A Minibinder for a NifU C-Terminal Domain

The surface covered by this binder consists mostly of helices, with an adjoining loop, and mixes nonpolar side chains with polar and charged ones. It belongs to a Bacteroidota protein, the NIF system FeS cluster assembly NifU C-terminal domain-containing protein.

Target sequence: MSTSEKKELLQRIDLALNDVRPHLKVDGGNVEVVDVTEDNIVKIKWLGACENCNMSVMTMRAGIEQALRSKIPQIQSVEAVNGIELS

Starting minibinder, 92 residues: NEEDEEDEENEESLEPKIVYLFLIFLKLRRIVRKRGGGNGDAKKLIEKIDKNFFRAFELIRKDGNAPPEFKKDIKEVIKLLDKLEKAIEKLQ

Computed backbone of the complex, before any changes:
């Protein structure tokens, strides 16, 4: 995909993430989109400190993935570049 | 049918509904955390709902369609979310 198409897609992804941001912010967190690949894999980064990090990170990522795909059907998947869950 | 815009047997995806339910779940889970007085009921419900969501999300990710297991998981999530709301009302 072209550089211009990539920039537009990143903006659409960022806007779509606003649906989940209020729920992350109330937990002291946030999320940003850092990249989208040629295969339409979205790379996100968790921001902020999670005051309760005992939730399932896999479920949260999966839910965001479906939220993005619901608005932008071309999205294949979502991957986090950093971990939220601590051992 | 003008009486029912959406047939219950329509192949309309449940993916938009699961996203809505997930957002509700996130809100309810935070309320339990904030109230700190949580008994085992609310926490056990959150764990069960978490597992149901993960399984449902994985089913539509892998298949792309809404198989029967997905519909079952969504119906269960709706019931569990209702129970979680009631459990939250009992928290101080």
């Amino acid at each position: 995909m072209s550089t211009s198409e990539k920039k537009e897609l990143l903006q659409r992804i960022d806007l779509a993430l606003n649906d989940v941001r209020p729920h992350l912010k109330v937990d002291g967190g946030n999320v940003e989109v850092v990249d989208v690949t040629e295969d339409n894999i979205v790379k996100i980064k968790w921001l902020g400190a999670c005051e309760n990090c005992n939730m399932s990170v896999m479920t949260m990522r999966a839910g965001i993935e479906q939220a993005l795909r619901s608005k932008i059907p071309q999205i294949q998947s979502v991957e986090a570049v950093n971990g939220i869950e601590l051992s | 049918n003008e009486e029912d815009e959406e047939d219950e047997e329509n192949e309309e995806s449940l993916e938009p509904k699961i996203v809505y339910l997930f957002l509700i779940f996130l809100k309810l889970r935070r309320i339990v955390r904030k109230r700190g007085g949580g008994n085992g009921d609310a926490k056990k419900l959150i764990e069960k709902i978490d597992k149901n969501f993960f399984r449902a999300f994985e089913l539509i990710r892998k298949d792309g369609n809404a198989p029967p297991e997905f519909k079952k998981d969504i119906k269960e999530v709706i019931k569990l979310l209702d129970k979680l709301e009631k459990a939250i009302e009992k928290l101080q």

The binder initially meets the target with its first and second helices. Each round makes one or more replacements in the binder and compares the result with the baseline, the best design so far. Every structure, and every gain, loss or unchanged result, is computed rather than measured.

The opening replacement, F22I, scores far below the starting design. In the first helix, F22 rests against target T59, M60 and G63, and with isoleucine the model finds no reliable placement for the binder. Glycine leaves room on a helix surface, which a broad ring probably fills better than a short, branched side chain.

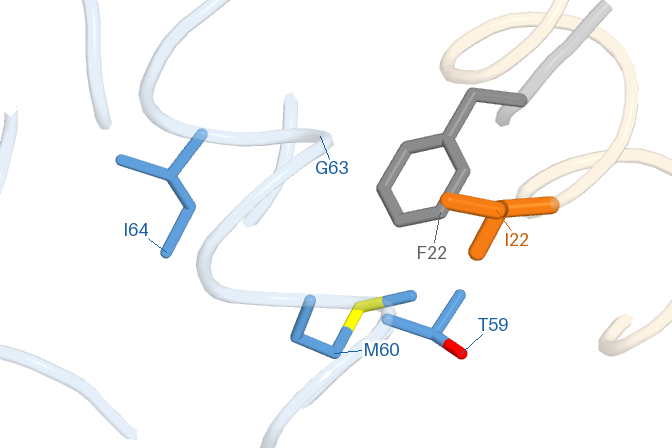
F22I beside target T59, M60, G63 and I64, with the old side chain gray, the new one orange and target residues blue. These views use one predicted model apiece and draw its polar contacts as dashes; the text counts only contacts that most of the models share.

E15R ranks better than the starting design. Glutamate at this first-helix position has no lasting partner, whereas arginine hydrogen-bonds to target Q66 and lies against target R69 and S70. These contacts apparently outweigh the nearby positive charge of that R69. Binder F22, F25 and L26 also pick up target M55, and this design becomes the baseline.

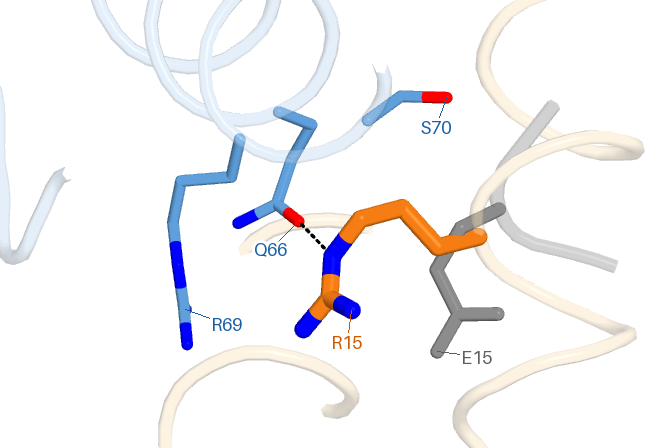
E15R with target Q66, R69 and S70.

R15I brings a predicted loss. Isoleucine keeps none of the arginine's contacts, presumably because it is too short and its side chain cannot donate a hydrogen bond. Binder R29 also loses its hydrogen bond to target N54.

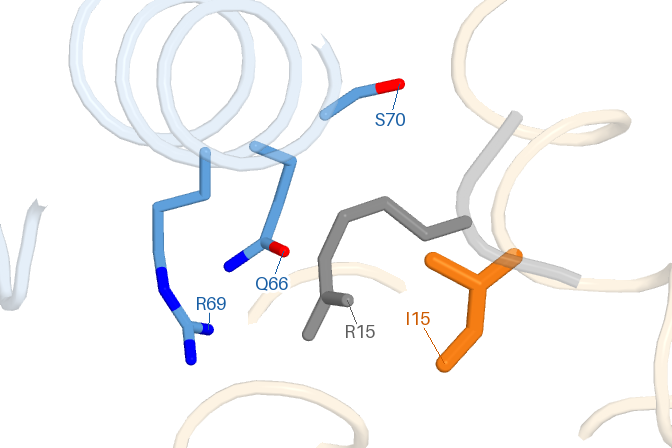
R15I with target Q66, R69 and S70.

Together, R29D and D50F score level with the baseline and are not kept. In the first helix, position 29 gives up a salt bridge to target D27 and contacts with target N54 and M55, but still hydrogen-bonds to target H23. In the second, F50 lies against target S56 and T59 without the aspartate's side-chain hydrogen bonds. New packing may offset the lost polar contacts.

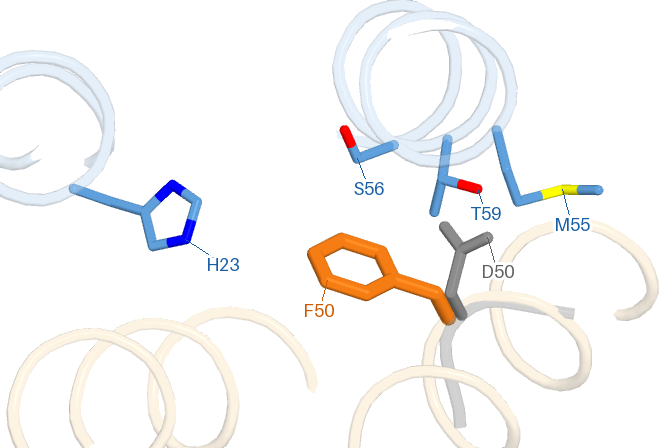
D50F with target H23, M55, S56 and T59.

With F57Y, the design is less likely to bind, by the model. Either ring on the second helix touches target A62, G63 and Q66, but neighboring binder residues F54 and I60 lose target T59 and Q66, respectively. The added hydroxyl may disturb a close fit.

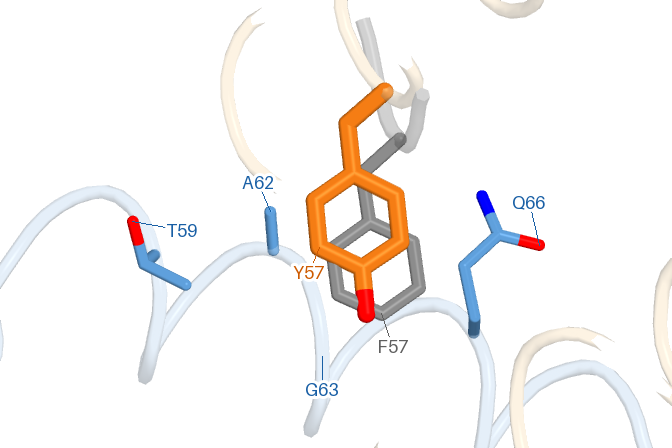
F57Y with target T59, A62, G63 and Q66.

K27R leaves the ranking essentially unchanged. Lysine in the first helix leans on target H23, while arginine only grazes it, and binder F22, F25 and L26 lose target M55. These contacts seem to matter little, and the baseline stands.

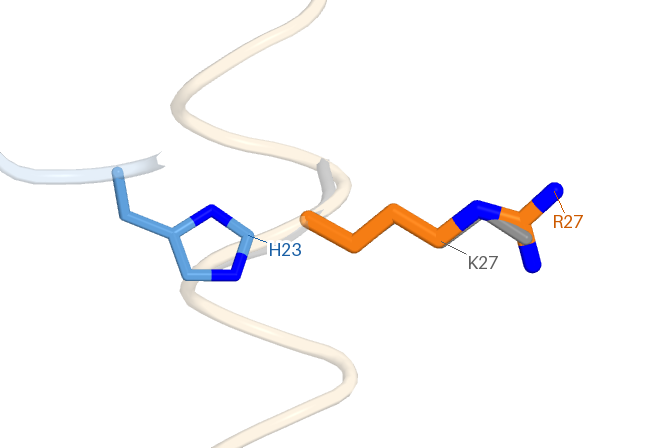
K27R beside target H23.

The pair V19D and F57M produces a large predicted loss. In the baseline, V19 covers target Q66 and A67 from the first helix, and F57 covers target A62, G63 and Q66 from the second. The variant has no dependable bound arrangement. Burying a carboxylate and removing a ring could each be costly, but this round cannot separate them.

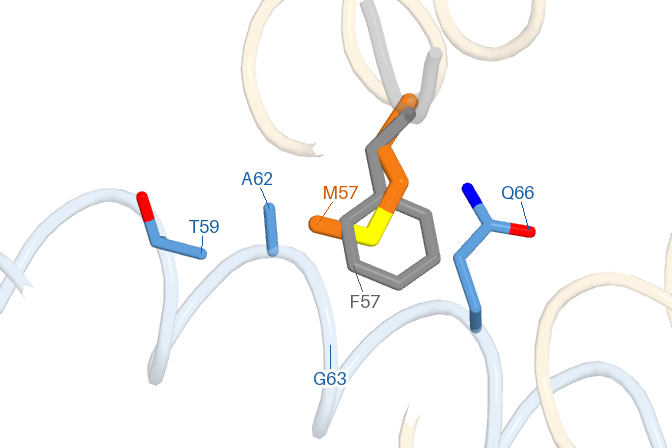
F57M with target T59, A62, G63 and Q66.

F22G with L26P ranks far worse. The original side chains together cover target H23, M55, M60 and G63, and without them the binder's position becomes uncertain. Glycine and proline remove nonpolar surface and both tend to destabilize helices, so the first helix itself may suffer.

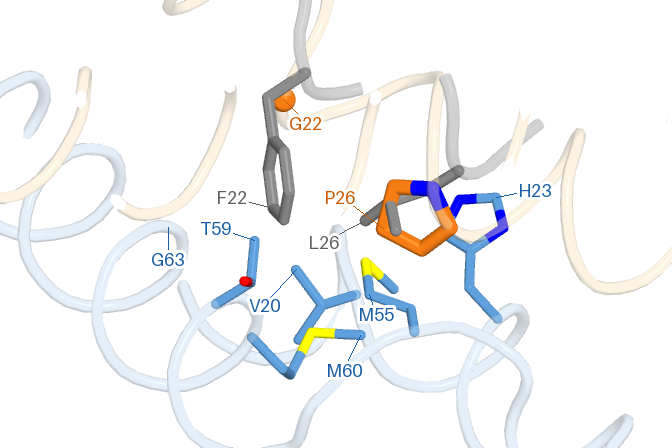
L26P and F22G, laid onto the earlier design's pose, with target V20, H23, M55, T59, M60 and G63.

E76A and E85R yield neither a predicted gain nor a loss, and are left behind. Both sit in the third helix, where neither old nor new side chains engage the target consistently, which probably explains the tolerance.

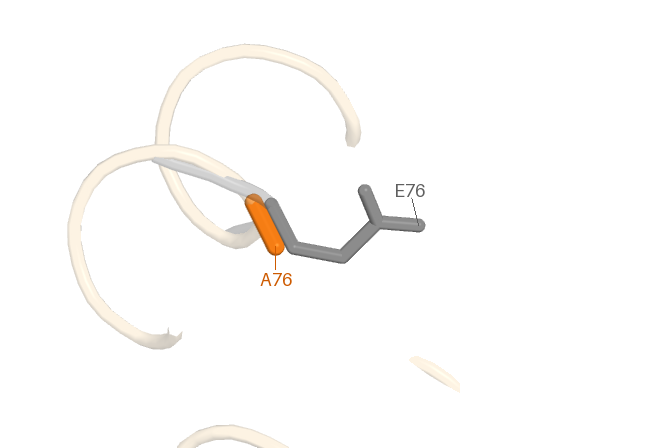
E76A, with no target residue near enough to draw.

Combining L26F and F54E makes binding far less likely, by the model, and no convincing complex emerges. L26 normally fits against target H23, M55 and M60, and F54 against target M58 and T59. A ring may crowd the first site, or a charge may be unwelcome at the second; either or both could be responsible.

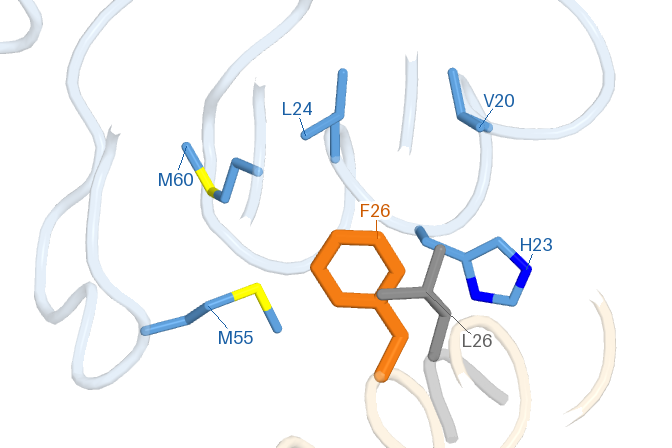
L26F with target V20, H23, L24, M55 and M60.

F22S scores far below the baseline, again without a trustworthy placement. Small, polar serine is unlikely to cover target M55, M60 and G63 as phenylalanine does. Taken with F22I, this suggests that the site needs the ring's size and shape.

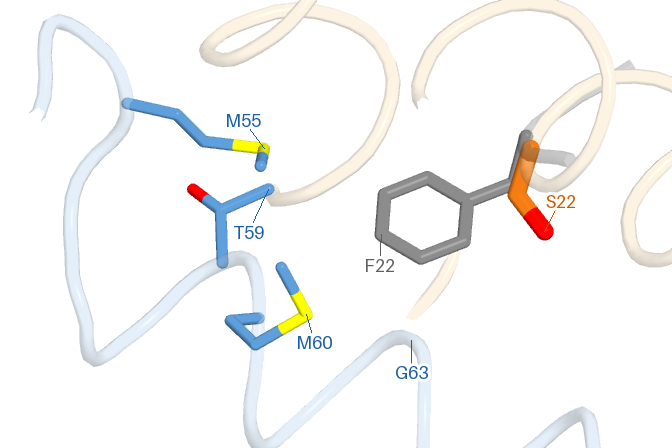
F22S, laid onto the earlier design's pose, with target M55, T59, M60 and G63.

Binder replacement R61K ranks about the same and is not adopted. This second-helix arginine only brushes target E65 and Q66 in the baseline, while lysine sits near the target's own, like-charged R61. There appears to be little contact to lose.

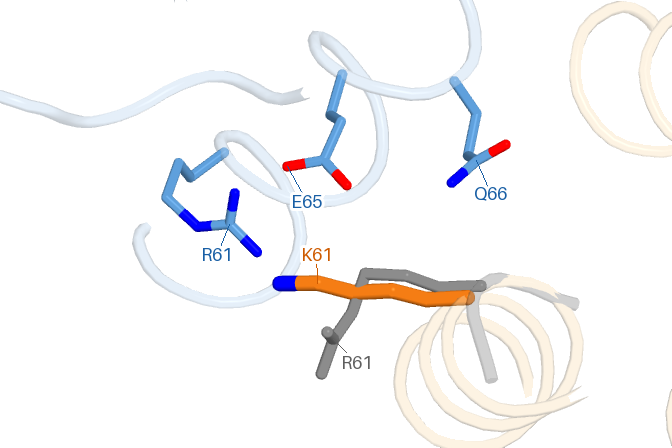
Binder R61K with target R61, E65 and Q66.

P16Q and F22H together give a large predicted loss. First-helix position 16 skims target S70 with either residue. H22 retains target M60 but loses target M55 and G63, and binder F25 and R29 lose contacts with the target loop. The smaller, more polar ring is a plausible cause given the other results at position 22, though its effect is not isolated.

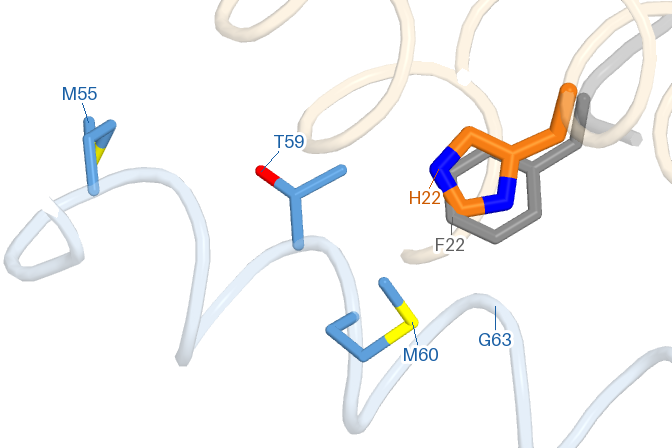
F22H with target M55, T59, M60 and G63.

E11R and L23F together score above the baseline, and both first-helix replacements are carried forward. L23 hardly reaches target D19, V20 and H23, whereas F23 settles against target D19, V20 and A67. Position 11 makes no persistent contact before or after. The added packing is the more visible explanation, but the charge reversal may also contribute.

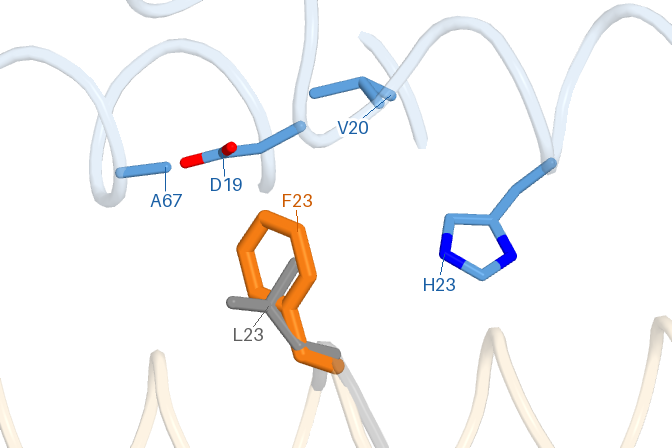
L23F with target D19, V20, H23 and A67.

I24R ranks alongside the new baseline and is not retained. Although it adjoins binder F23, neither isoleucine nor arginine holds a target contact, probably because the turn of the helix points this position away.

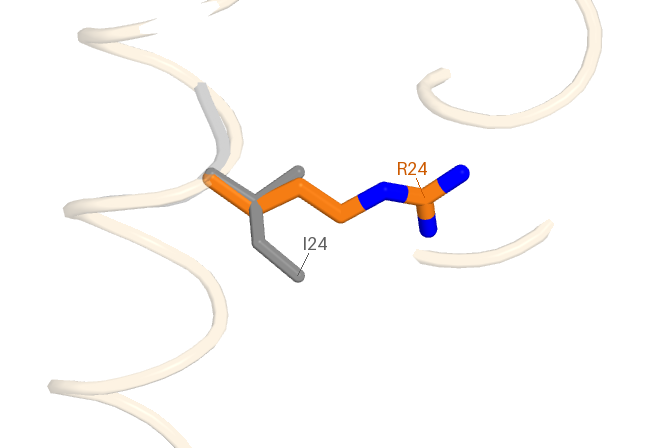
I24R, with no target residue near enough to draw.

R15L makes the design less likely to bind, by the model. Leucine still touches target Q66 but loses the hydrogen bond to it, along with the contacts to target R69 and S70. As with isoleucine, a nonpolar side chain seems a poor substitute for arginine's reach and polar tip.

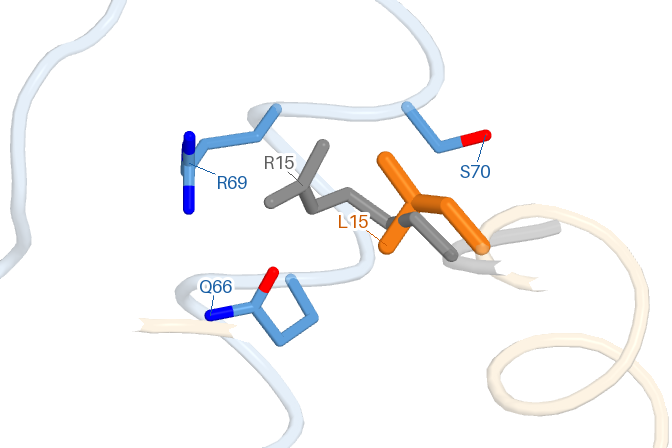
R15L with target Q66, R69 and S70.

L26A ranks worse. Alanine stays against target H23, but the backbone hydrogen bond to that residue and the contact with target M60 disappear. Since alanine suits helices well, the loss probably reflects a less completely filled interface.

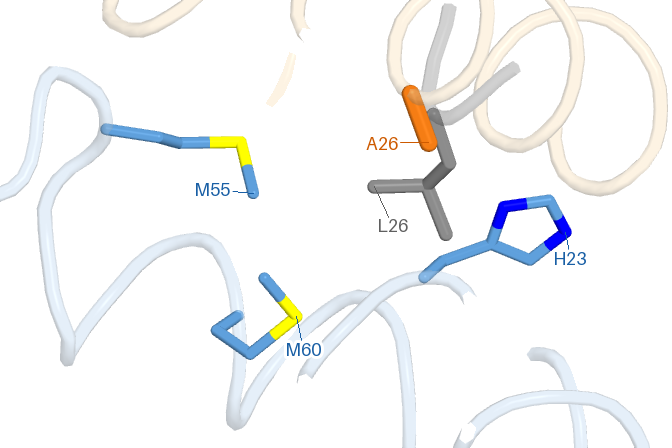
L26A with target H23, M55 and M60.

K43N with I46Y scores below the baseline. In the second helix, K43 scarcely meets target N54 and I46 has no regular partner. Afterward, N43 hydrogen-bonds to that asparagine and Y46 rests against it. Elsewhere, contacts come and go, with binder R29 losing target M55. The contacts do not clearly explain the result.

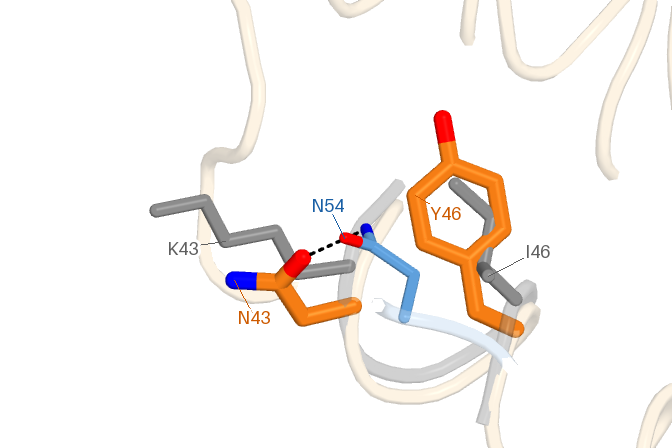
I46Y and K43N beside target N54.

The best design overall carries E11R, E15R and L23F. It ranks better than the start, and its interface is predicted with confidence.

Final sequence: NEEDEEDEENRESLRPKIVYLFFIFLKLRRIVRKRGGGNGDAKKLIEKIDKNFFRAFELIRKDGNAPPEFKKDIKEVIKLLDKLEKAIEKLQ

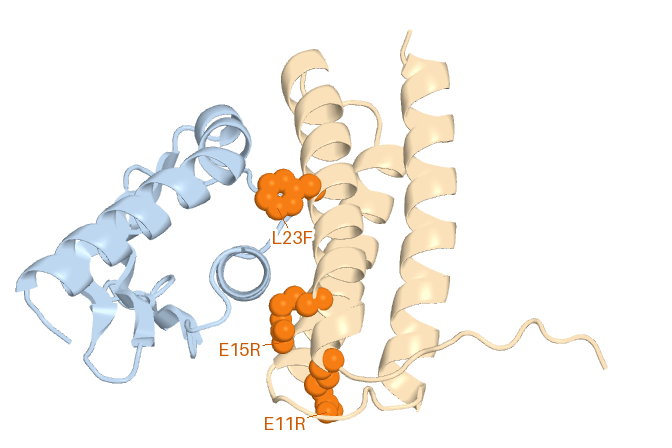
The final complex, with the target pale blue, the binder pale orange and side chains that differ from the start as orange spheres.

The predictions favor a binder that lays a nonpolar face across target M58 to A67 and extends it toward target V20 and H23. Phenylalanine at binder position 22, over target M60 and G63, is the clearest preference. Leucine does better than alanine at 26, and phenylalanine better than tyrosine at 57. Binder V19, F23 and F54 complete this face, although their support comes from paired replacements. At the rim, position 15 favors arginine, which can hydrogen-bond to target Q66.

Modelled polar contacts surround this center. Binder R29 and R33 pair with target D27, binder D50 bonds to target S56 and T59, and binder E58, R61 and D63 pair with target R61, E65 and R69, respectively. None of these is shown to be essential. The replacements tried at binder positions 24, 27, 61, 76 and 85 make little difference. The predictions argue against shrinking the central side chains, putting polar groups or helix breakers among them, and assuming that extra contacts at target N54 will improve a design.